The target is a zinc ribbon domain-containing protein from Methylotuvimicrobium.

Target sequence: MKRCPCCNARLNDAPLCPRCGADLSRVLSCEQRAKQWLALSLQTLEAGHATIAAHAVKRSLSYRQTLEARIFREFLIRHQYGALYDSLARQDWPSARQTISNLHVLQGDNEALRRFQEFINHLSARSTNHSEPYSRWHLL

Starting binder sequence: SKSFVEILMEALDKIAELEKSGGKDSEEKILEIEDKLFKEYRKKYGGKSSSSDKEFFRKIISKIQ

Modelled complex:
């Protein structure tokens, strides 16, 4: 934090405003935690752990809505939609469900994710039923 | 020995449990978990070049794109 939110004095990251005496220690701590959670999010995505990356960036944003974390969240959302469509094309239902969960962490509840979940539930049930014998009343 | 990813997953699970339960001192317990986690992160990754937040961000975006 470079400026006091109360009086706009220069702070140089000081916990007390030199002009008005405001105690800013909680705000500075939130900024530090937001940066650390963002760093963890970036590292875990690079390591291939998108679920962890989604939770970490959410926590970063809960401490402070930094521009960097907002940009990364938007990138991660697009990355996860790509992964979702790829999982659906491969009929990898466990991966698709996990990706929907990650998108729910990033975006919150929305109708598109609910529709995807219902779609996967329908398709996975058909795959299970396809492997079962059909009813005998047709023929036998 | 636990990997850093395993430590992080356990920390996130504990934090989520504390947030859901909402018990007395939940916020302070969460901050303690985070401080321990950040110490472990610095221990594993503290050797990378010190750079501004802008340089760090630029590097990560280029790796993701």
């Amino acid at each position: 934090m470079k400026r006091c939110p109360c009086c706009n004095a220069r702070l140089n990251d000081a916990p007390l405003c030199p002009r008005c005496g405001a105690d800013l220690s909680r705000v500075l701590s939130c900024e530090q935690r937001a940066k650390q959670w963002l760093a963890l999010s970036l590292q875990t995505l690079e390591a291939g752990h998108a679920t962890i990356a989604a939770h970490a960036v959410k926590r970063s944003l809960s401490y402070r809505q930094t521009l960097e974390a907002r940009i990364f969240r938007e990138f991660l959302i697009r990355h996860q939609y790509g992964a979702l469509y790829d999982s659906l094309a491969r009929q990898d239902w466990p991966s698709a469900r996990q990706t929907i969960s990650n998108l729910h962490v990033l975006q919150g509840d929305n109708e598109a994710l609910r529709r995807f979940q219902e779609f996967i539930n329908h398709l996975s049930a058909r795959s299970t039923n396809h492997s079962e014998p059909y009813s005998r009343w047709h023929l036998l | 020995s636990k990997s850093f990813v395993e430590i992080l997953m356990e920390a996130l699970d504990k934090i989520a449990e504390l947030e859901k339960s909402g018990g007395k001192d939940s916020e302070e317990k969460i901050l303690e978990i985070e401080d321990k986690l950040f110490k472990e992160y610095r221990k594993k990754y503290g050797g990378k070049s010190s750079s501004s937040d802008k340089e760090f961000f630029r590097k990560i975006i280029s790796k993701i794109q």

All structures and outcomes here are predictions from a structural model and remain unverified by experiment.

## Round 1

Problem: A colleague asks how F38M compares with the baseline, the best design so far. What is your opinion?

Solution: It is predicted to bind far more poorly. The binder's F38, on helix 2, rests against target R33, Q36, W37 and L40. With methionine, no reliable complex emerges, suggesting that a flexible chain cannot replace the flat ring.

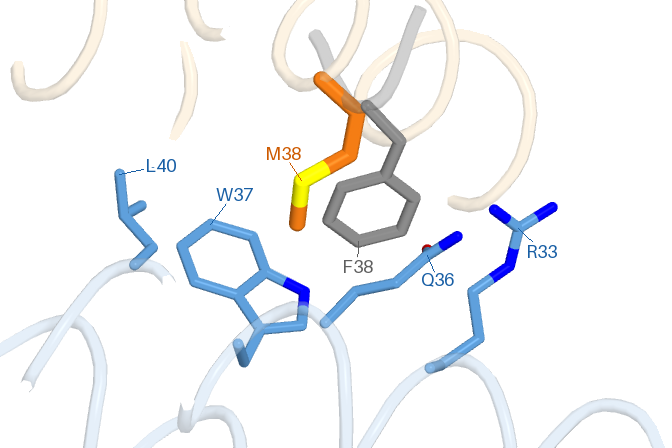
F38M near target R33, Q36, W37 and L40, with the old side chain gray, the new orange and the target's residues blue. The close-ups each come from a single predicted structure, whose polar contacts are dashed; only those that persist from model to model count as bonds in the text.

## Round 2

Problem: Is Q65N an improvement over the baseline?

Solution: No, it is predicted to be on par. Neither amide holds a lasting target contact from the binder's C-terminus, and Q65 stays.

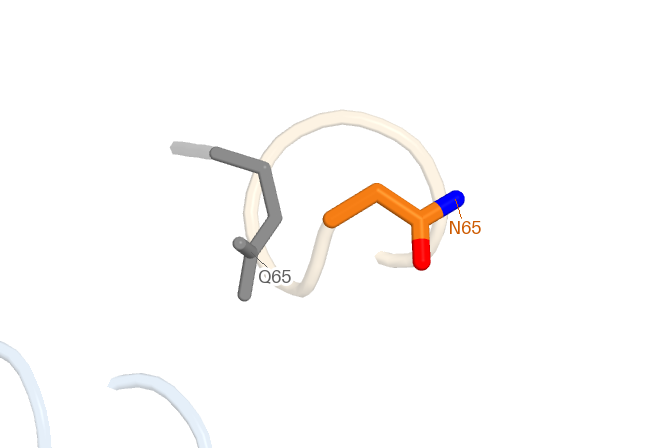
Q65N, with no target residue near enough to draw.

## Round 3

Problem: What consequence does L37I+F38D+K48R have for binding?

Solution: Predicted binding becomes far weaker, with no dependable placement. Binder L37 and F38 both cover target W37 and L40, while binder K48 has no stable contact. Burying aspartate there is plausibly costly, but the changes cannot be judged separately.

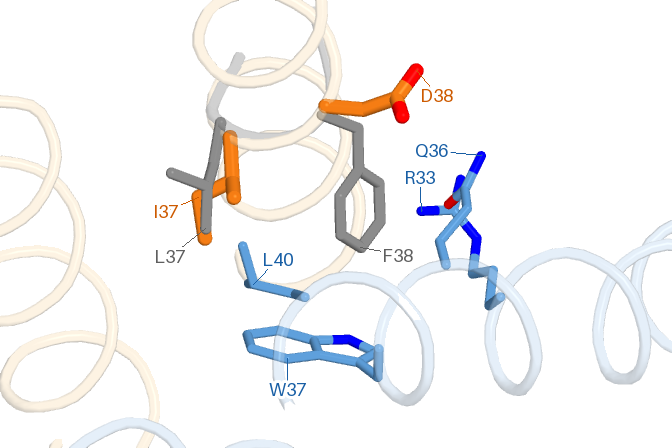
F38D and L37I beside target R33, Q36, W37 and L40.

## Round 4

Problem: In brief, what is the expected effect of E34K?

Solution: It is expected to diminish binding greatly. On helix 2, binder E34 forms salt bridges with target R33 and R59, and both hydrogen-bonds to and lies against W37 and Y63. Lysine would bring positive charge between two arginines, which may explain why the variant finds no convincing fit.

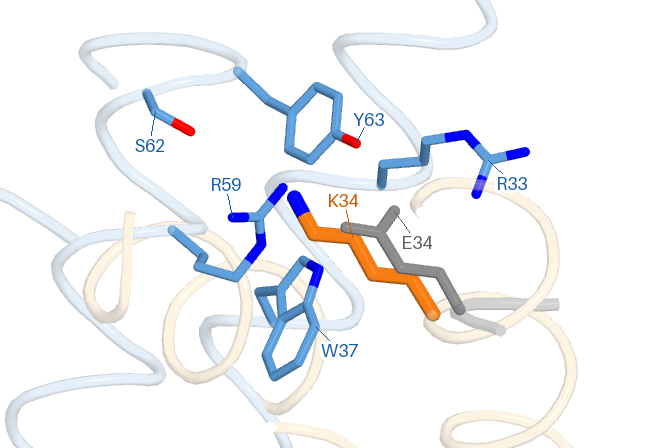
E34K overlaid on the earlier pose, with target R33, W37, R59 and Y63.

## Round 5

Problem: Were the binder to carry L12R, how would it fare?

Solution: Likely far worse than the baseline. Binder L12, on helix 1, nestles against target W37 and H55. A long, charged arginine probably suits this sheltered spot poorly, and the model cannot place the variant with confidence.

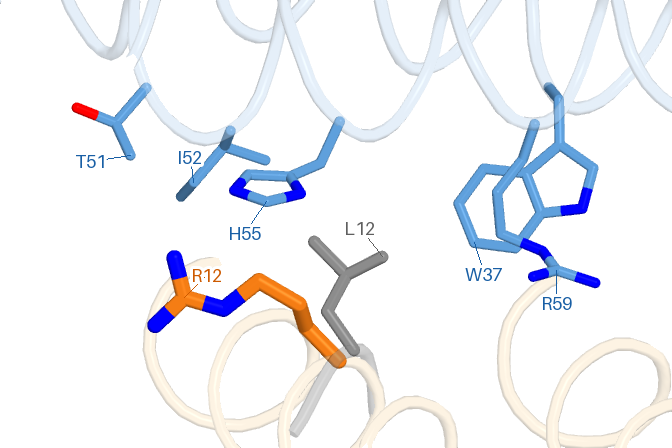
L12R overlaid on the earlier pose, with target W37, I52, H55 and R59.

## Round 6

Problem: Is L31A good or bad news for binding?

Solution: The prediction is very bad news. Binder L31, on helix 2, leans on target R33, and alanine leaves the docking uncertain. Leucine may support the arginine's nonpolar stem in a way that a methyl group cannot.

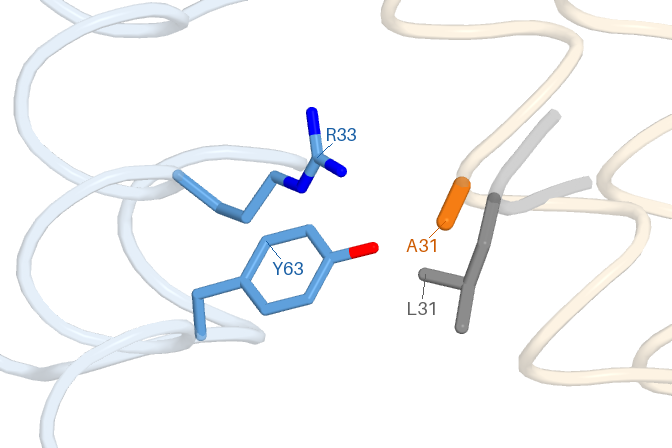
L31A beside target R33 and Y63.

## Round 7

Problem: Does Q65R bind more strongly or more poorly than the baseline?

Solution: More poorly, according to the model. Neither residue at the binder's tip engages the target consistently, so the contacts do not explain the loss.

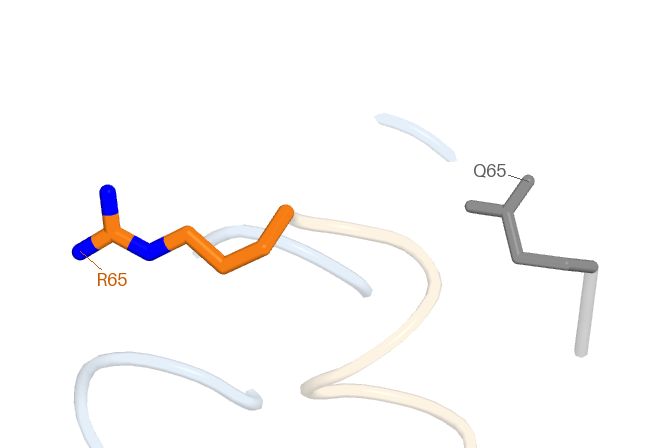
Q65R, with no target residue within drawing range.

## Round 8

Problem: Does I30P improve on the baseline?

Solution: No, it is a large predicted step backward, without a credible complex. Binder I30 only grazes target R59, so the likelier cause is proline distorting helix 2 just ahead of binder L31 and E34.

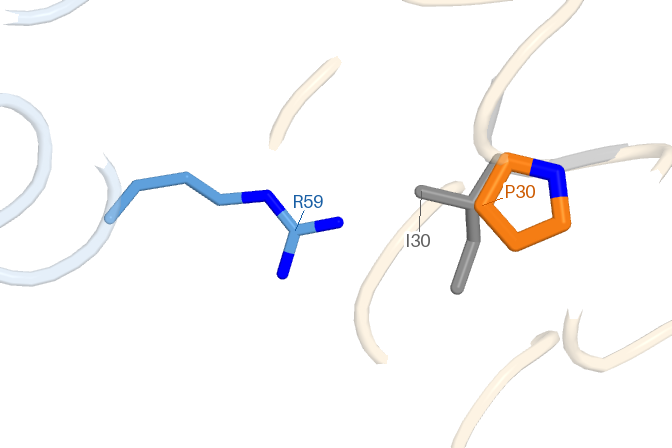
I30P beside target R59.

## Round 9

Problem: What does E34D do to binding?

Solution: Binding becomes far weaker in the model, which settles on no reliable arrangement. Aspartate keeps the charge but is one carbon shorter. Together with E34K, this suggests that the binder needs both charge and reach to link target R33, R59, W37 and Y63.

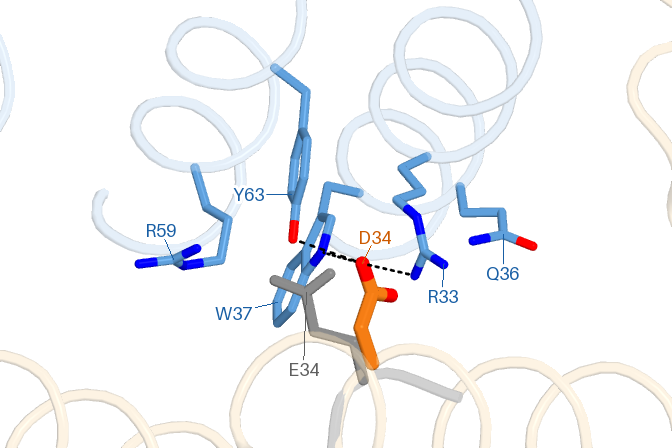
E34D among target R33, W37, R59 and Y63.

## Round 10

Problem: What effect is expected from E19I+R42Y+Q65N?

Solution: Binding is expected to fall sharply, and the docking becomes uncertain. The binder gives up the salt bridge from E19, on helix 1, to target R59, while its R42 only brushes target Q36. Q65N alone is neutral, so suspicion falls on the other two, though neither is isolated.

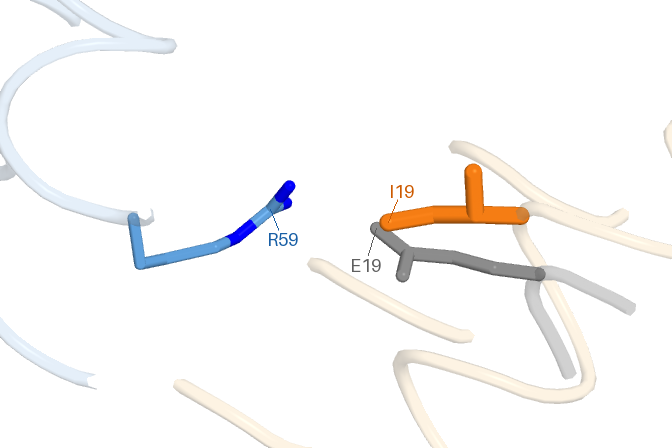
E19I beside target R59.

## Round 11

Problem: How would a binder carrying D53N fare?

Solution: Likely better, and it becomes the baseline. On helix 3, binder D53 forms a salt bridge with target K35. N53 instead hydrogen-bonds to the backbone of target A39 and rests on L42. A neutral side chain may sit more comfortably on this largely nonpolar surface.

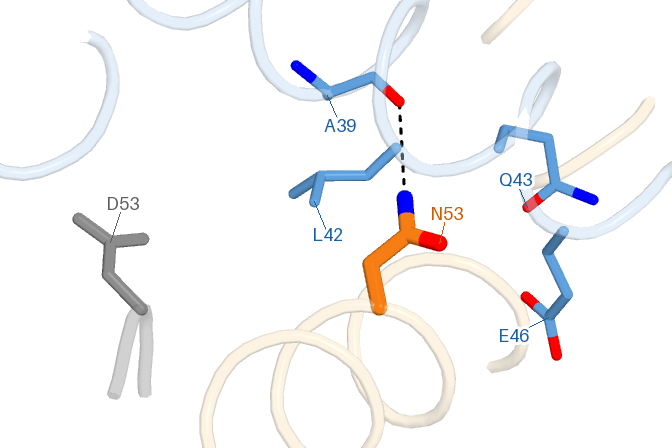
D53N, with the old binder overlaid on the new pose, near target A39, L42, Q43 and E46.

## Round 12

Problem: What sort of news is F38H for binding?

Solution: Very bad news, as modelled, with no trustworthy complex. Histidine keeps a ring but is smaller and more polar, so it probably covers target W37 and L40 less well than phenylalanine.

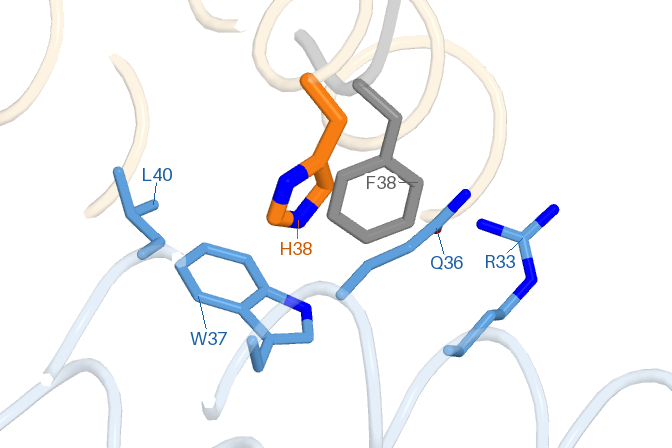
F38H beside target R33, Q36, W37 and L40.

## Round 13

Problem: Your colleague wants an opinion on F38V. How does it compare?

Solution: It is predicted to bind far more poorly, again without a clear placement. Valine is nonpolar but seems too short to span target R33, Q36, W37 and L40. All the replacements tried point to a need for a large, nonpolar ring.

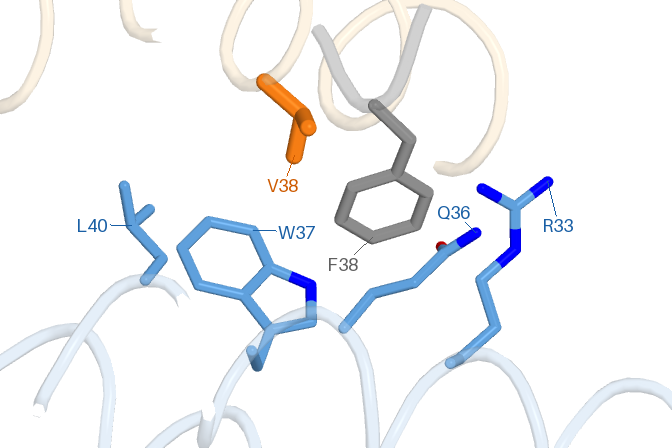
F38V facing target R33, Q36, W37 and L40.

## Round 14

Problem: Is Y41Q+N53V+I61V an improvement?

Solution: Yes, a predicted improvement, and all three changes enter the baseline. On helix 2, binder Y41 lies against target A39 and L40; Q41 keeps L40 and hydrogen-bonds to target Q43. Binder V53 trades the backbone hydrogen bond for nonpolar contact with target A39 and L42, and position 61 loses its faint touch on target I71.

Elsewhere, binder F56 takes over from I64 against target F75, and binder F38 leaves target R33. The new hydrogen bond and packing may both help, but no single change can take the credit.

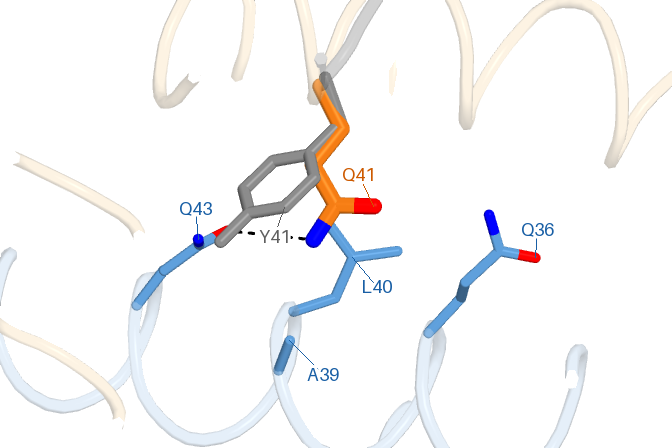
Y41Q beside target Q36, A39, L40 and Q43.

## Round 15

Problem: What consequence does D35R+F57W+I60P have?

Solution: Predicted binding is about unchanged, so the baseline stands. Binder position 35 loses its salt bridge to target R33, and P60 gives up the contact of I60 with target F75. Binder W57 keeps target E68 and also reaches target L38. The larger ring may offset the losses, or those contacts may matter little.

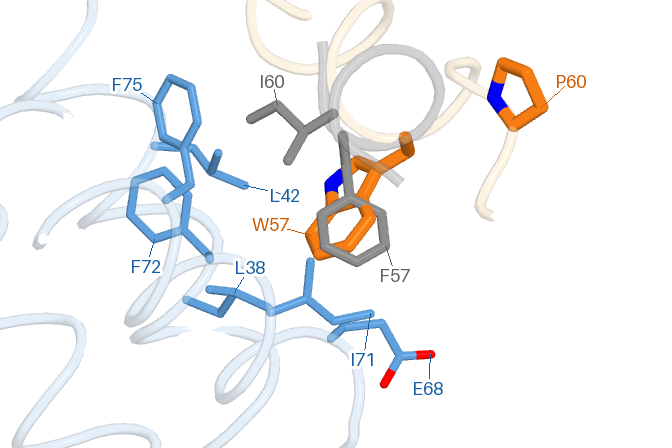
F57W and I60P near target L38, L42, E68, I71, F72 and F75.

## Round 16

Problem: Briefly, what should we expect from R42E+V53N+F57Y?

Solution: Essentially no effect on predicted binding, and the changes are dropped. Binder position 42 loses its slight touch on target Q36, and N53 keeps target L42 but not A39. Binder Y57 adds contact with target L42 and a hydrogen bond to the backbone of target E68. Binder F56 shifts from target F75 to L45 and E46, while binder I64 regains F75. Helix 3 appears to have several comparable ways to sit.

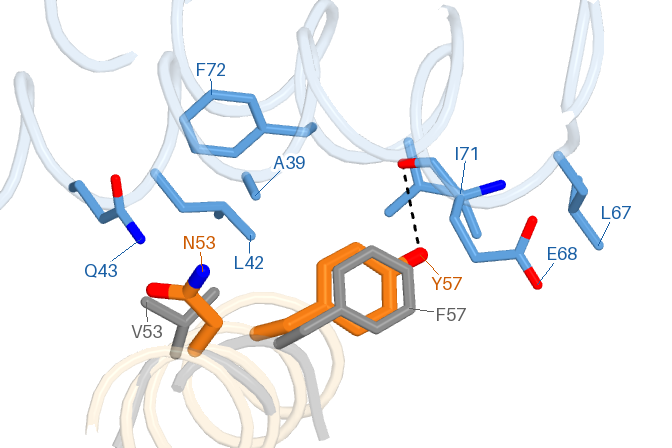
F57Y and V53N near target A39, L42, E68 and I71.

## Round 17

Problem: With F57Y alone, how would the binder fare?

Solution: Likely on par, so F57 stays. Either ring rests on target E68, and binder F56 loses target F75. The backbone hydrogen bond of the previous round is absent, so the hydroxyl seems to offer no dependable gain.

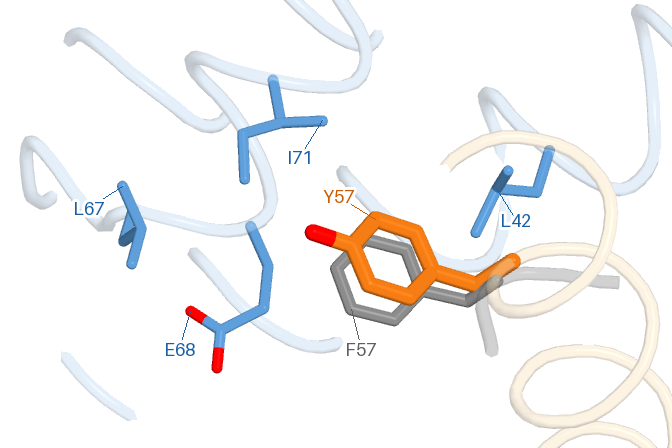
F57Y beside target L42, L67, E68 and I71.

## What the target wants

The best design comes from round 14. It differs from the start by Y41Q+D53V+I61V and is predicted to bind far better, with a confidently modelled interface.

Final binder sequence: SKSFVEILMEALDKIAELEKSGGKDSEEKILEIEDKLFKEQRKKYGGKSSSSVKEFFRKIVSKIQ

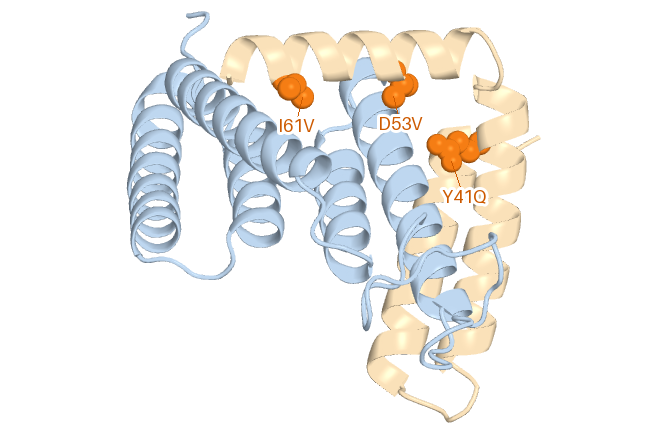
The final complex, with the target pale blue, the binder pale orange and side chains that differ from the start as orange spheres.

The predictions favor a nonpolar cover over target W37 and L40, with phenylalanine at binder position 38 and leucine at 12. Binder F4, L8, I15 and L37 complete that cover, though none is tested alone. Beside it, target R33 and R59 call for a full-length glutamate at binder position 34, supported by leucine at 31 and possibly by the salt bridge from E19.

Toward target A39, L42 and Q43, the predictions favor an uncharged residue at binder position 53, and the best design pairs valine there with glutamine at 41. Helix 3 is otherwise more forgiving, with tyrosine matching phenylalanine at 57.

The changes predicted to be worth avoiding are smaller or more polar residues at binder position 38, a shortened or reversed charge at 34, arginine at 12 or 65, alanine at 31 and proline at 30.